The target is a bacterial HNH endonuclease family protein: MILLHSYLYAGGDQNELFDNDIEIEHIFPKKWQDTNYDGWLYADAESYLERLGNKIPFEKKLNIQAGNGYFGVKKVKYSDSSVYEVKCLGNYYKNDWIKDDIEKREESMIDRLISFFKENL

The starting binder is a nanobody, numbered sequentially along its chain: QVQLQESGGGLVQAGGSLRLSCAASGRLSDIIIEGWFRKAPGKEREFVAAIIPRLGPIYYADSVKGRFAFSRDNAKNTVYLQMNSLKPEDTAVYYCVALDLSLHPGSPLTFSLYWGQGTQVTVSS

Modelled complex:
């Protein structure tokens, strides 16, 4: 699902997604408590960590270099990605990646996936 | 690799109800979208409803919204379409459809669409 979305986001021409060095990056990090991220309730952070809108395919090598830190710092490494969706995320207009950003991306992802299903039938 | 079996079609009077079922079997871990389409004579195939099994949101065509209810039983790998307030315009063959995604390192992204054989729904005036 996540890989299909990134493929569709790139206009259906993204061979890098099929490389076995691709893994799933959590944009809002697994170690979110270490980032002292503004205003998150613990229960919300736990529930949003695994949301579709928080997960993106990302090269393993770059993911290690990006670390599990604050989005504003990680997005510098996103700009180095050959995965088009990740590269675009590197130019995100904010340095924060919070609940509303996860929800907005998830809605957009779902809309793109459903439109693909409708159009290919 | 994935087999879909529809049931529950039939003849019903306008204003009546039917419940369609679609049981999925085989290799199910890669199914990312399940849905219903319908084909009436002289018309193009029409999207009816879909679910993303891992997320649960349900998407309806405007023509059926408020009358049809889609649901999933994850334990049985079965989706249902409850069709209420049926109209003669709902007469069609209803197909269950699944979108499967195959991921292999070093290979292109592969999509597969699996179709059921269809079940006839006829709504008499």

All structures and binding effects described here are computed predictions, not measurements.

## Variant 1: Y59L and L109A

Y59L replaces a CDR2 tyrosine lying against target I110 and I114, while L109A trims a CDR3 leucine touching target L4 and Y7. Predicted binding is greatly reduced. No reliable bound structure emerges, though the loss of nonpolar surface at separate patches is a plausible cause.

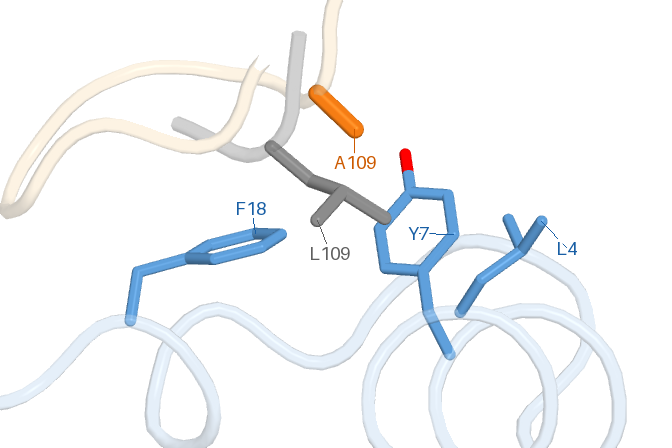
L109A near target L4, Y7 and F18, with the old side chain gray, the new one orange and target residues blue. Dashes in these pictures mark polar contacts in a single prediction; the discussion ignores those that don't recur across predictions.

## Variant 2: G35W and I52F

Binder G35 grazes target F117, and binder I52 rests on target M1, I110 and I114. With G35W and I52F, the nanobody is expected to be a much weaker binder. Its placement is uncertain, but the added rings may crowd the target helix bearing I110, I114 and F117.

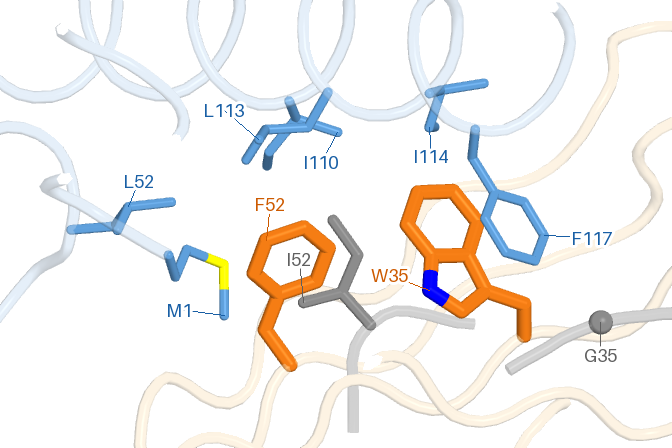
I52F and G35W beside target M1, I110, I114 and F117.

## Variant 3: S107T and L109R

S107T changes a serine that brushes target F18, and L109R changes the leucine on target L4 and Y7. The pair is predicted to weaken binding. The new contacts cannot be assigned, although a charged arginine could be costly among these nonpolar neighbors.

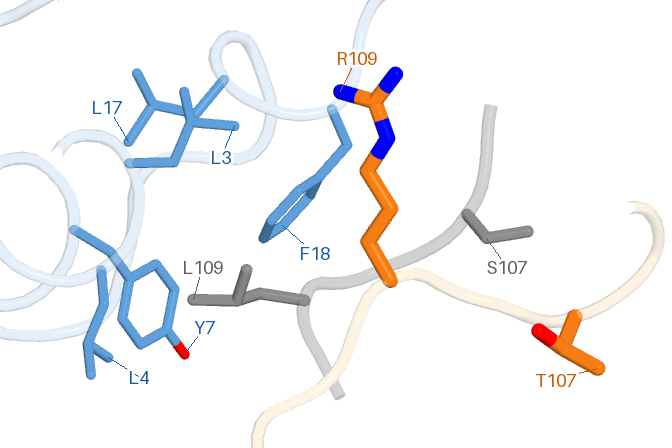
L109R and S107T, overlaid on the parent's pose, near target L4, Y7 and F18.

## Variant 4: L99W and L101I

In CDR3, L99W enlarges a residue nestled against target F116 and F117, and L101I reshapes one that skims target M1 and L4. This variant underperforms the parent in silico. There is no dependable model of the complex, but tryptophan may not fit the space leucine fills.

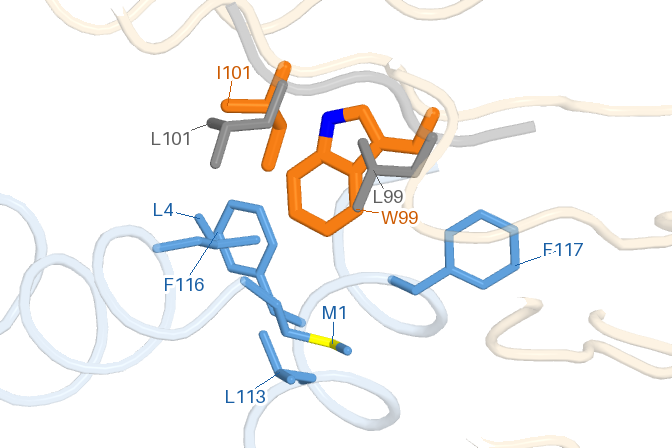
L99W and L101I with target M1, L4, F116 and F117.

## Variant 5: E34P and L109I

E34P puts proline at a CDR1 position just within reach of target F117, while L109I moves the branch point of the leucine on target L4 and Y7. The substitutions are expected to reduce affinity. Without a trustworthy structure, backbone strain from proline and a poor fit for isoleucine both remain possible.

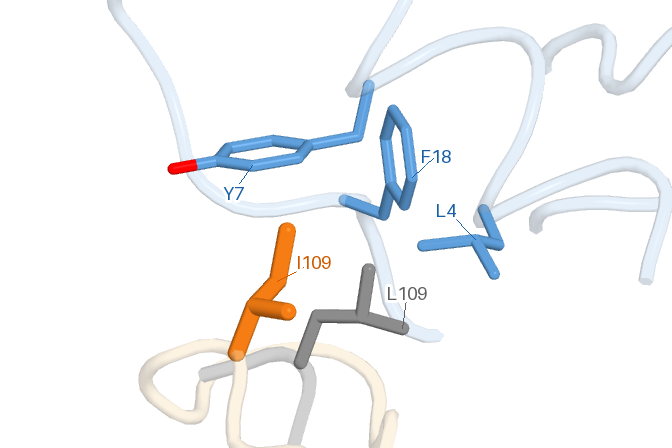
L109I next to target L4, Y7 and F18.

## Variant 6: I52V and P105D

I52V shortens the side chain touching target M1, I110 and I114. P105D replaces a CDR3 proline that only grazes target F18. Predicted binding is improved, and this variant replaces the starting design as the parent.

The nanobody shifts: its V52 retains target I110, and its D105 forms a salt bridge with target K30. Binder I32 and L55 gain target L52 and E106, respectively, while binder L99 trades target F116 for L4. The charge pair, a freer loop or the smaller valine could each contribute.

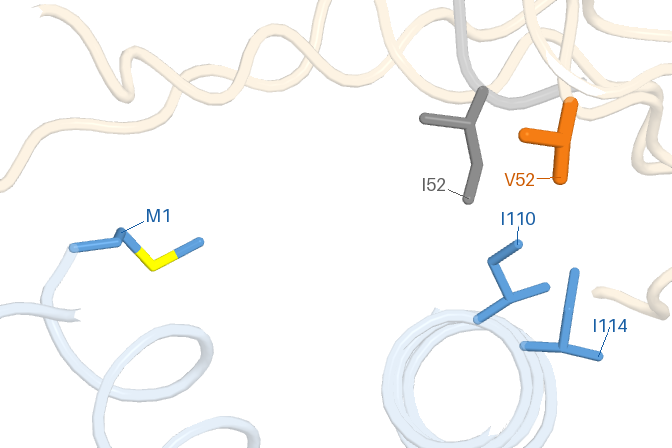
I52V beside target M1, I110 and I114.

## Variant 7: L99K, L101D, H104W and D105Y

L99K and L101D put charges where leucines meet target L4 and L8, respectively. H104W enlarges a residue brushing target I24, and D105Y replaces the partner of target K30. The result is expected to be a far weaker binder. It cannot be placed reliably; burying charges and giving up the salt bridge are both plausible penalties.

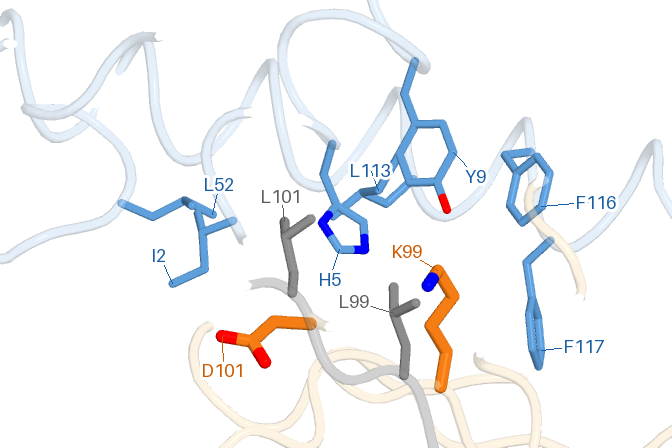
L101D and L99K among target H5, L52, L113, F116 and F117.

## Variant 8: Y59L and L113Y

Binder Y59 spans target I110 and I114, and binder L113 leans on target L121. Together, Y59L and L113Y are predicted to weaken binding. The new tyrosine keeps target L121, but the new leucine reaches only I114. Binder V52 also loses target I110, and binder I32 loses target L52, suggesting looser packing.

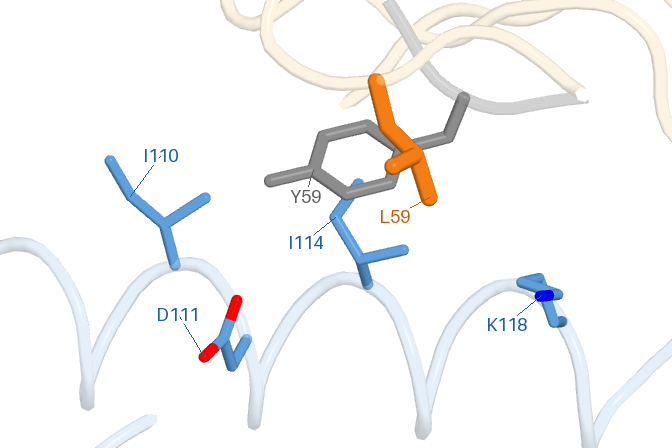
Y59L facing target I110, D111, I114 and K118.

## Variant 9: L55S and G106A

L55S removes a CDR2 leucine resting on target E106 and I110, and G106A alters a glycine with no persistent target contact. Predicted binding is essentially unchanged, so the parent stays. The serine just skims target R51 and E106, the alanine finds no partner, and binder L103 loses a backbone hydrogen bond to target K55. The leucine's contacts at binder position 55 appear dispensable.

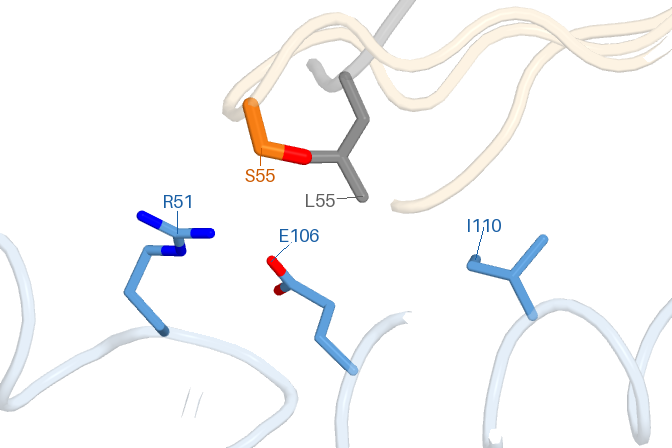
L55S near target R51, E106 and I110.

## Variant 10: L99G, D105T, L109F and F111Y

L99G removes a side chain touching target L4, and D105T removes the charge paired with target K30. L109F enlarges a leucine now surrounded by target H5, L17, I22 and P57, while F111Y adds a hydroxyl to the ring on target M1 and L4. This combination is expected to reduce affinity sharply. No credible complex is available to help separate the effects.

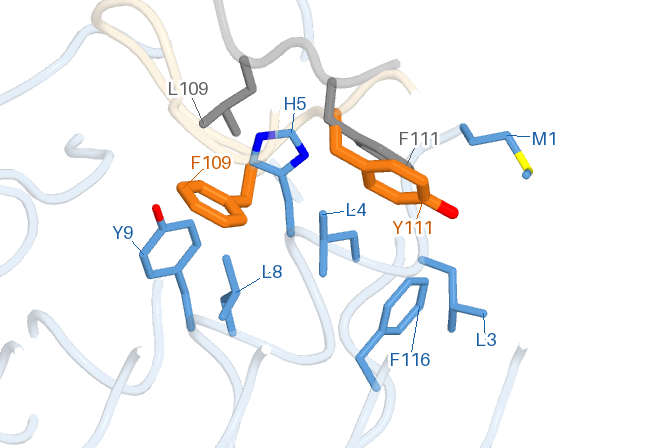
L109F and F111Y, overlaid on the parent's pose, near target M1, L4 and H5.

## Variant 11: D105E and L109H

D105E lengthens the acid paired with target K30, and L109H replaces the leucine among target H5, L17, I22 and P57. The variant roughly matches the parent in silico and is not kept. Glutamate preserves the salt bridge, while histidine packs only against target H5. Some lost packing seems tolerable here, at least alongside D105E.

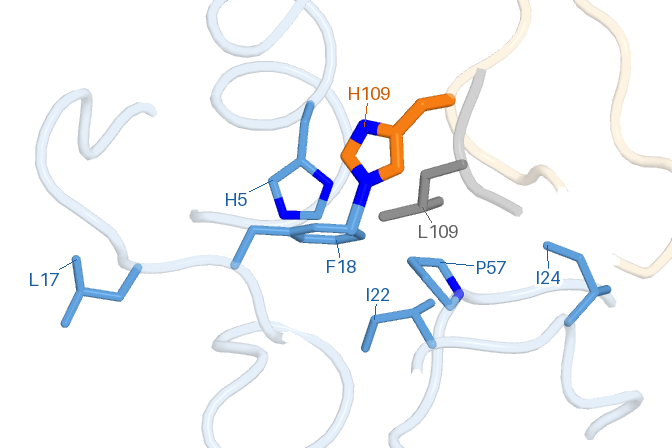
L109H with target H5, L17, I22 and P57.

## Variant 12: L99G and L109Y

L99G strips away the side chain on target L4, and L109Y brings a large ring to the site lined by target H5, L17, I22 and P57. Predicted binding is greatly reduced. The bound geometry is unresolved, but glycine may loosen CDR3, and tyrosine may be too bulky.

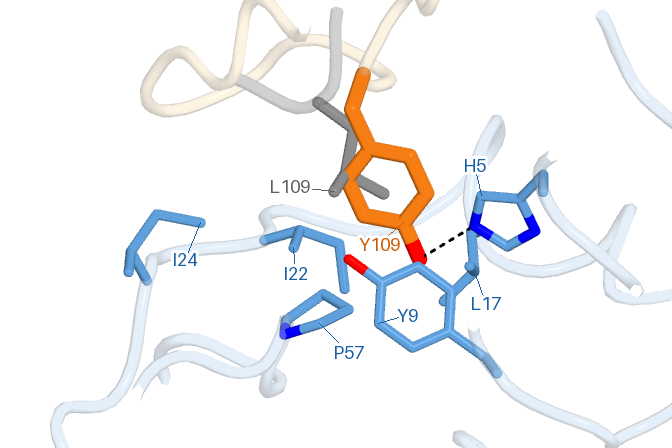
L109Y amid target H5, L17, I22 and P57.

## Variant 13: D105H and L109V

D105H replaces the acid facing target K30, while L109V shortens the leucine against target H5, L17, I22 and P57. This design is expected to be a weaker binder. The histidine makes no lasting contact, and the valine scarcely reaches target H5. Binder I32 also loses target L52, and binder L103 its hydrogen bond to target K55. Comparison with variant 11 suggests that losing both salt bridge and packing is too costly.

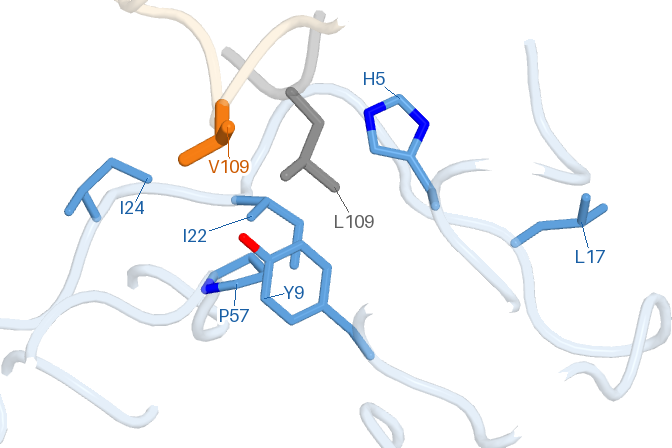
L109V alongside target H5, L17, I22 and P57.

## Variant 14: P57S and H104T

P57S changes a CDR2 proline with no regular target partner, and H104T changes a histidine that grazes target I24. The pair is expected to enhance affinity, and both are carried forward.

Neither residue gains a contact. Binder I32 actually loses target L52, and binder L55 loses target E106 and I110, so the contacts do not explain the gain.

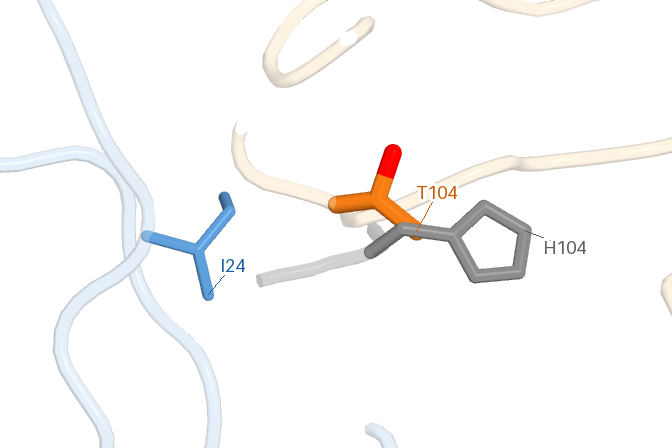
H104T beside target I24.

## Variant 15: L99P and F111S

In the new parent, binder L99 touches target L113 and F117, and binder F111 covers target M1, L4 and H5. L99P with F111S is predicted to weaken binding substantially.

The nanobody shifts. Proline keeps target F117, and serine touches target L4 and hydrogen-bonds to its backbone. Binder L55 regains target I110, but binder L101 and P108 lose target L8 and I22, respectively. The new bond probably cannot make up for a missing ring and a constrained backbone.

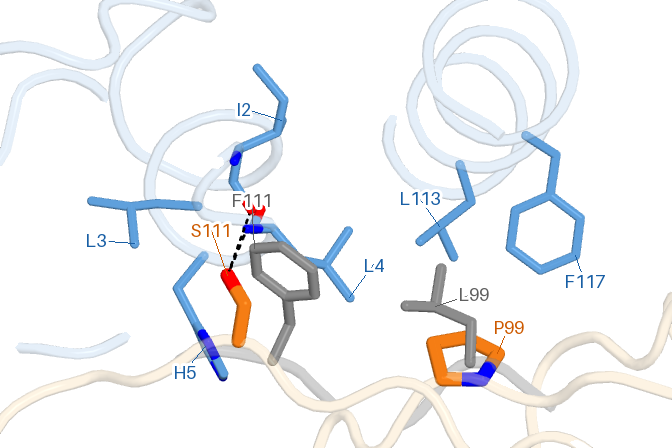
F111S and L99P near target L4, H5, L113 and F117, with the parent overlaid on the new pose.

## Variant 16: E34M, G106A, F111Y and L113V

E34M and G106A alter residues without lasting target contacts. F111Y modifies the ring on target M1, L4 and H5, and L113V shortens a leucine touching target F117 and L121. The variant outperforms the parent in silico and takes its place.

Binder Y111 keeps the ring's contacts, adds target F116 and hydrogen-bonds to the backbone of target M1. The methionine grazes target F117, the valine retains L121, and the alanine stays unengaged. Binder F47 and A50 gain target F117, and binder L101 gains target L113. Fuller packing and the hydrogen bond probably help, though no substitution can be credited alone.

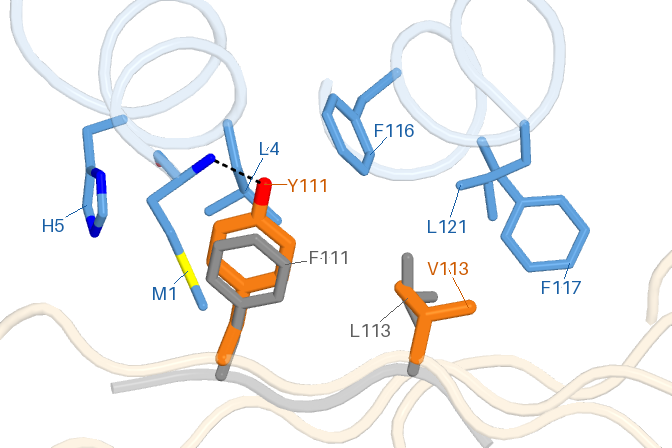
F111Y and L113V with target M1, L4, F116 and L121.

## Variant 17: L101M and P108R

L101M replaces the leucine on target L113, and P108R replaces a proline lying against target I22 and I24. Predicted binding is sharply reduced. Methionine moves to target L4, and arginine finds no steady partner. Binder D105 and L109 lose backbone-mediated hydrogen bonds to target I24 and H5, respectively, suggesting that this stretch of CDR3 is less well seated.

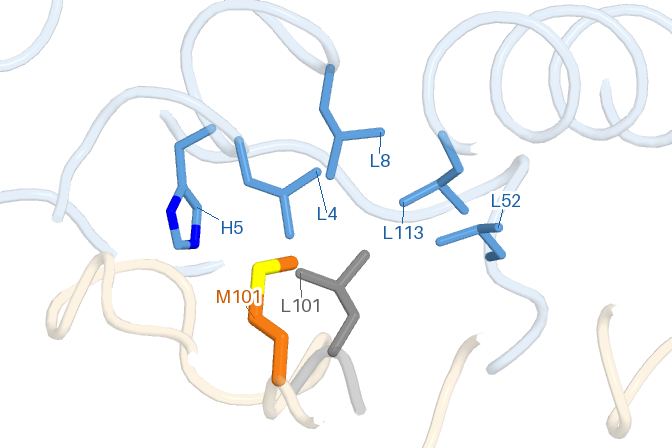
L101M among target L4, L8, L52 and L113.

## What the predictions favor

Variant 16 is the best design overall and is expected to be a much stronger binder than the starting nanobody. It carries E34M, I52V, P57S, H104T, P105D, G106A, F111Y and L113V.

Its sequence is: QVQLQESGGGLVQAGGSLRLSCAASGRLSDIIIMGWFRKAPGKEREFVAAIVPRLGSIYYADSVKGRFAFSRDNAKNTVYLQMNSLKPEDTAVYYCVALDLSLTDASPLTYSVYWGQGTQVTVSS

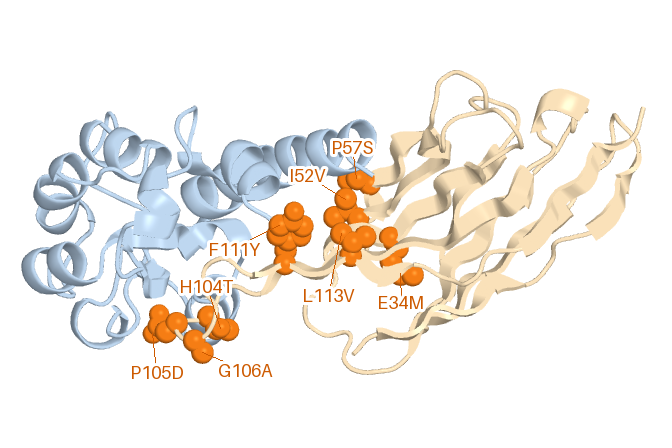
The final complex, with the target pale blue, the binder pale orange and side chains that differ from the start as orange spheres.

The predictions favor a broad nonpolar face against target I110, L113, I114, F117 and L121. Binder I33, F37, F47, A50, V97 and L99 surround target F117. Binder V52 and Y59 cover target I114, while binder V113 and W115 meet target L121, whose backbone hydrogen-bonds to binder R45.

In CDR3, they favor close packing backed by hydrogen bonds: binder Y111 on target M1, L4, H5 and F116, binder L109 on target H5, L17, F18 and P57, and binder P108 on target I22 and I24. An acid at binder position 105 also fares well, though its role is uncertain. In the final model it hydrogen-bonds to the backbone of target I24 and sits near the like-charged E23 instead of pairing with K30.

The predictions argue against adding bulky rings at binder positions 35 and 52 together, or putting charges on CDR3's nonpolar contacts. They also favor keeping binder Y59, L99 and L109: every variant replacing one underperforms in silico, except the roughly neutral one containing L109H. Because substitutions always come in groups, these preferences for individual positions remain inferences.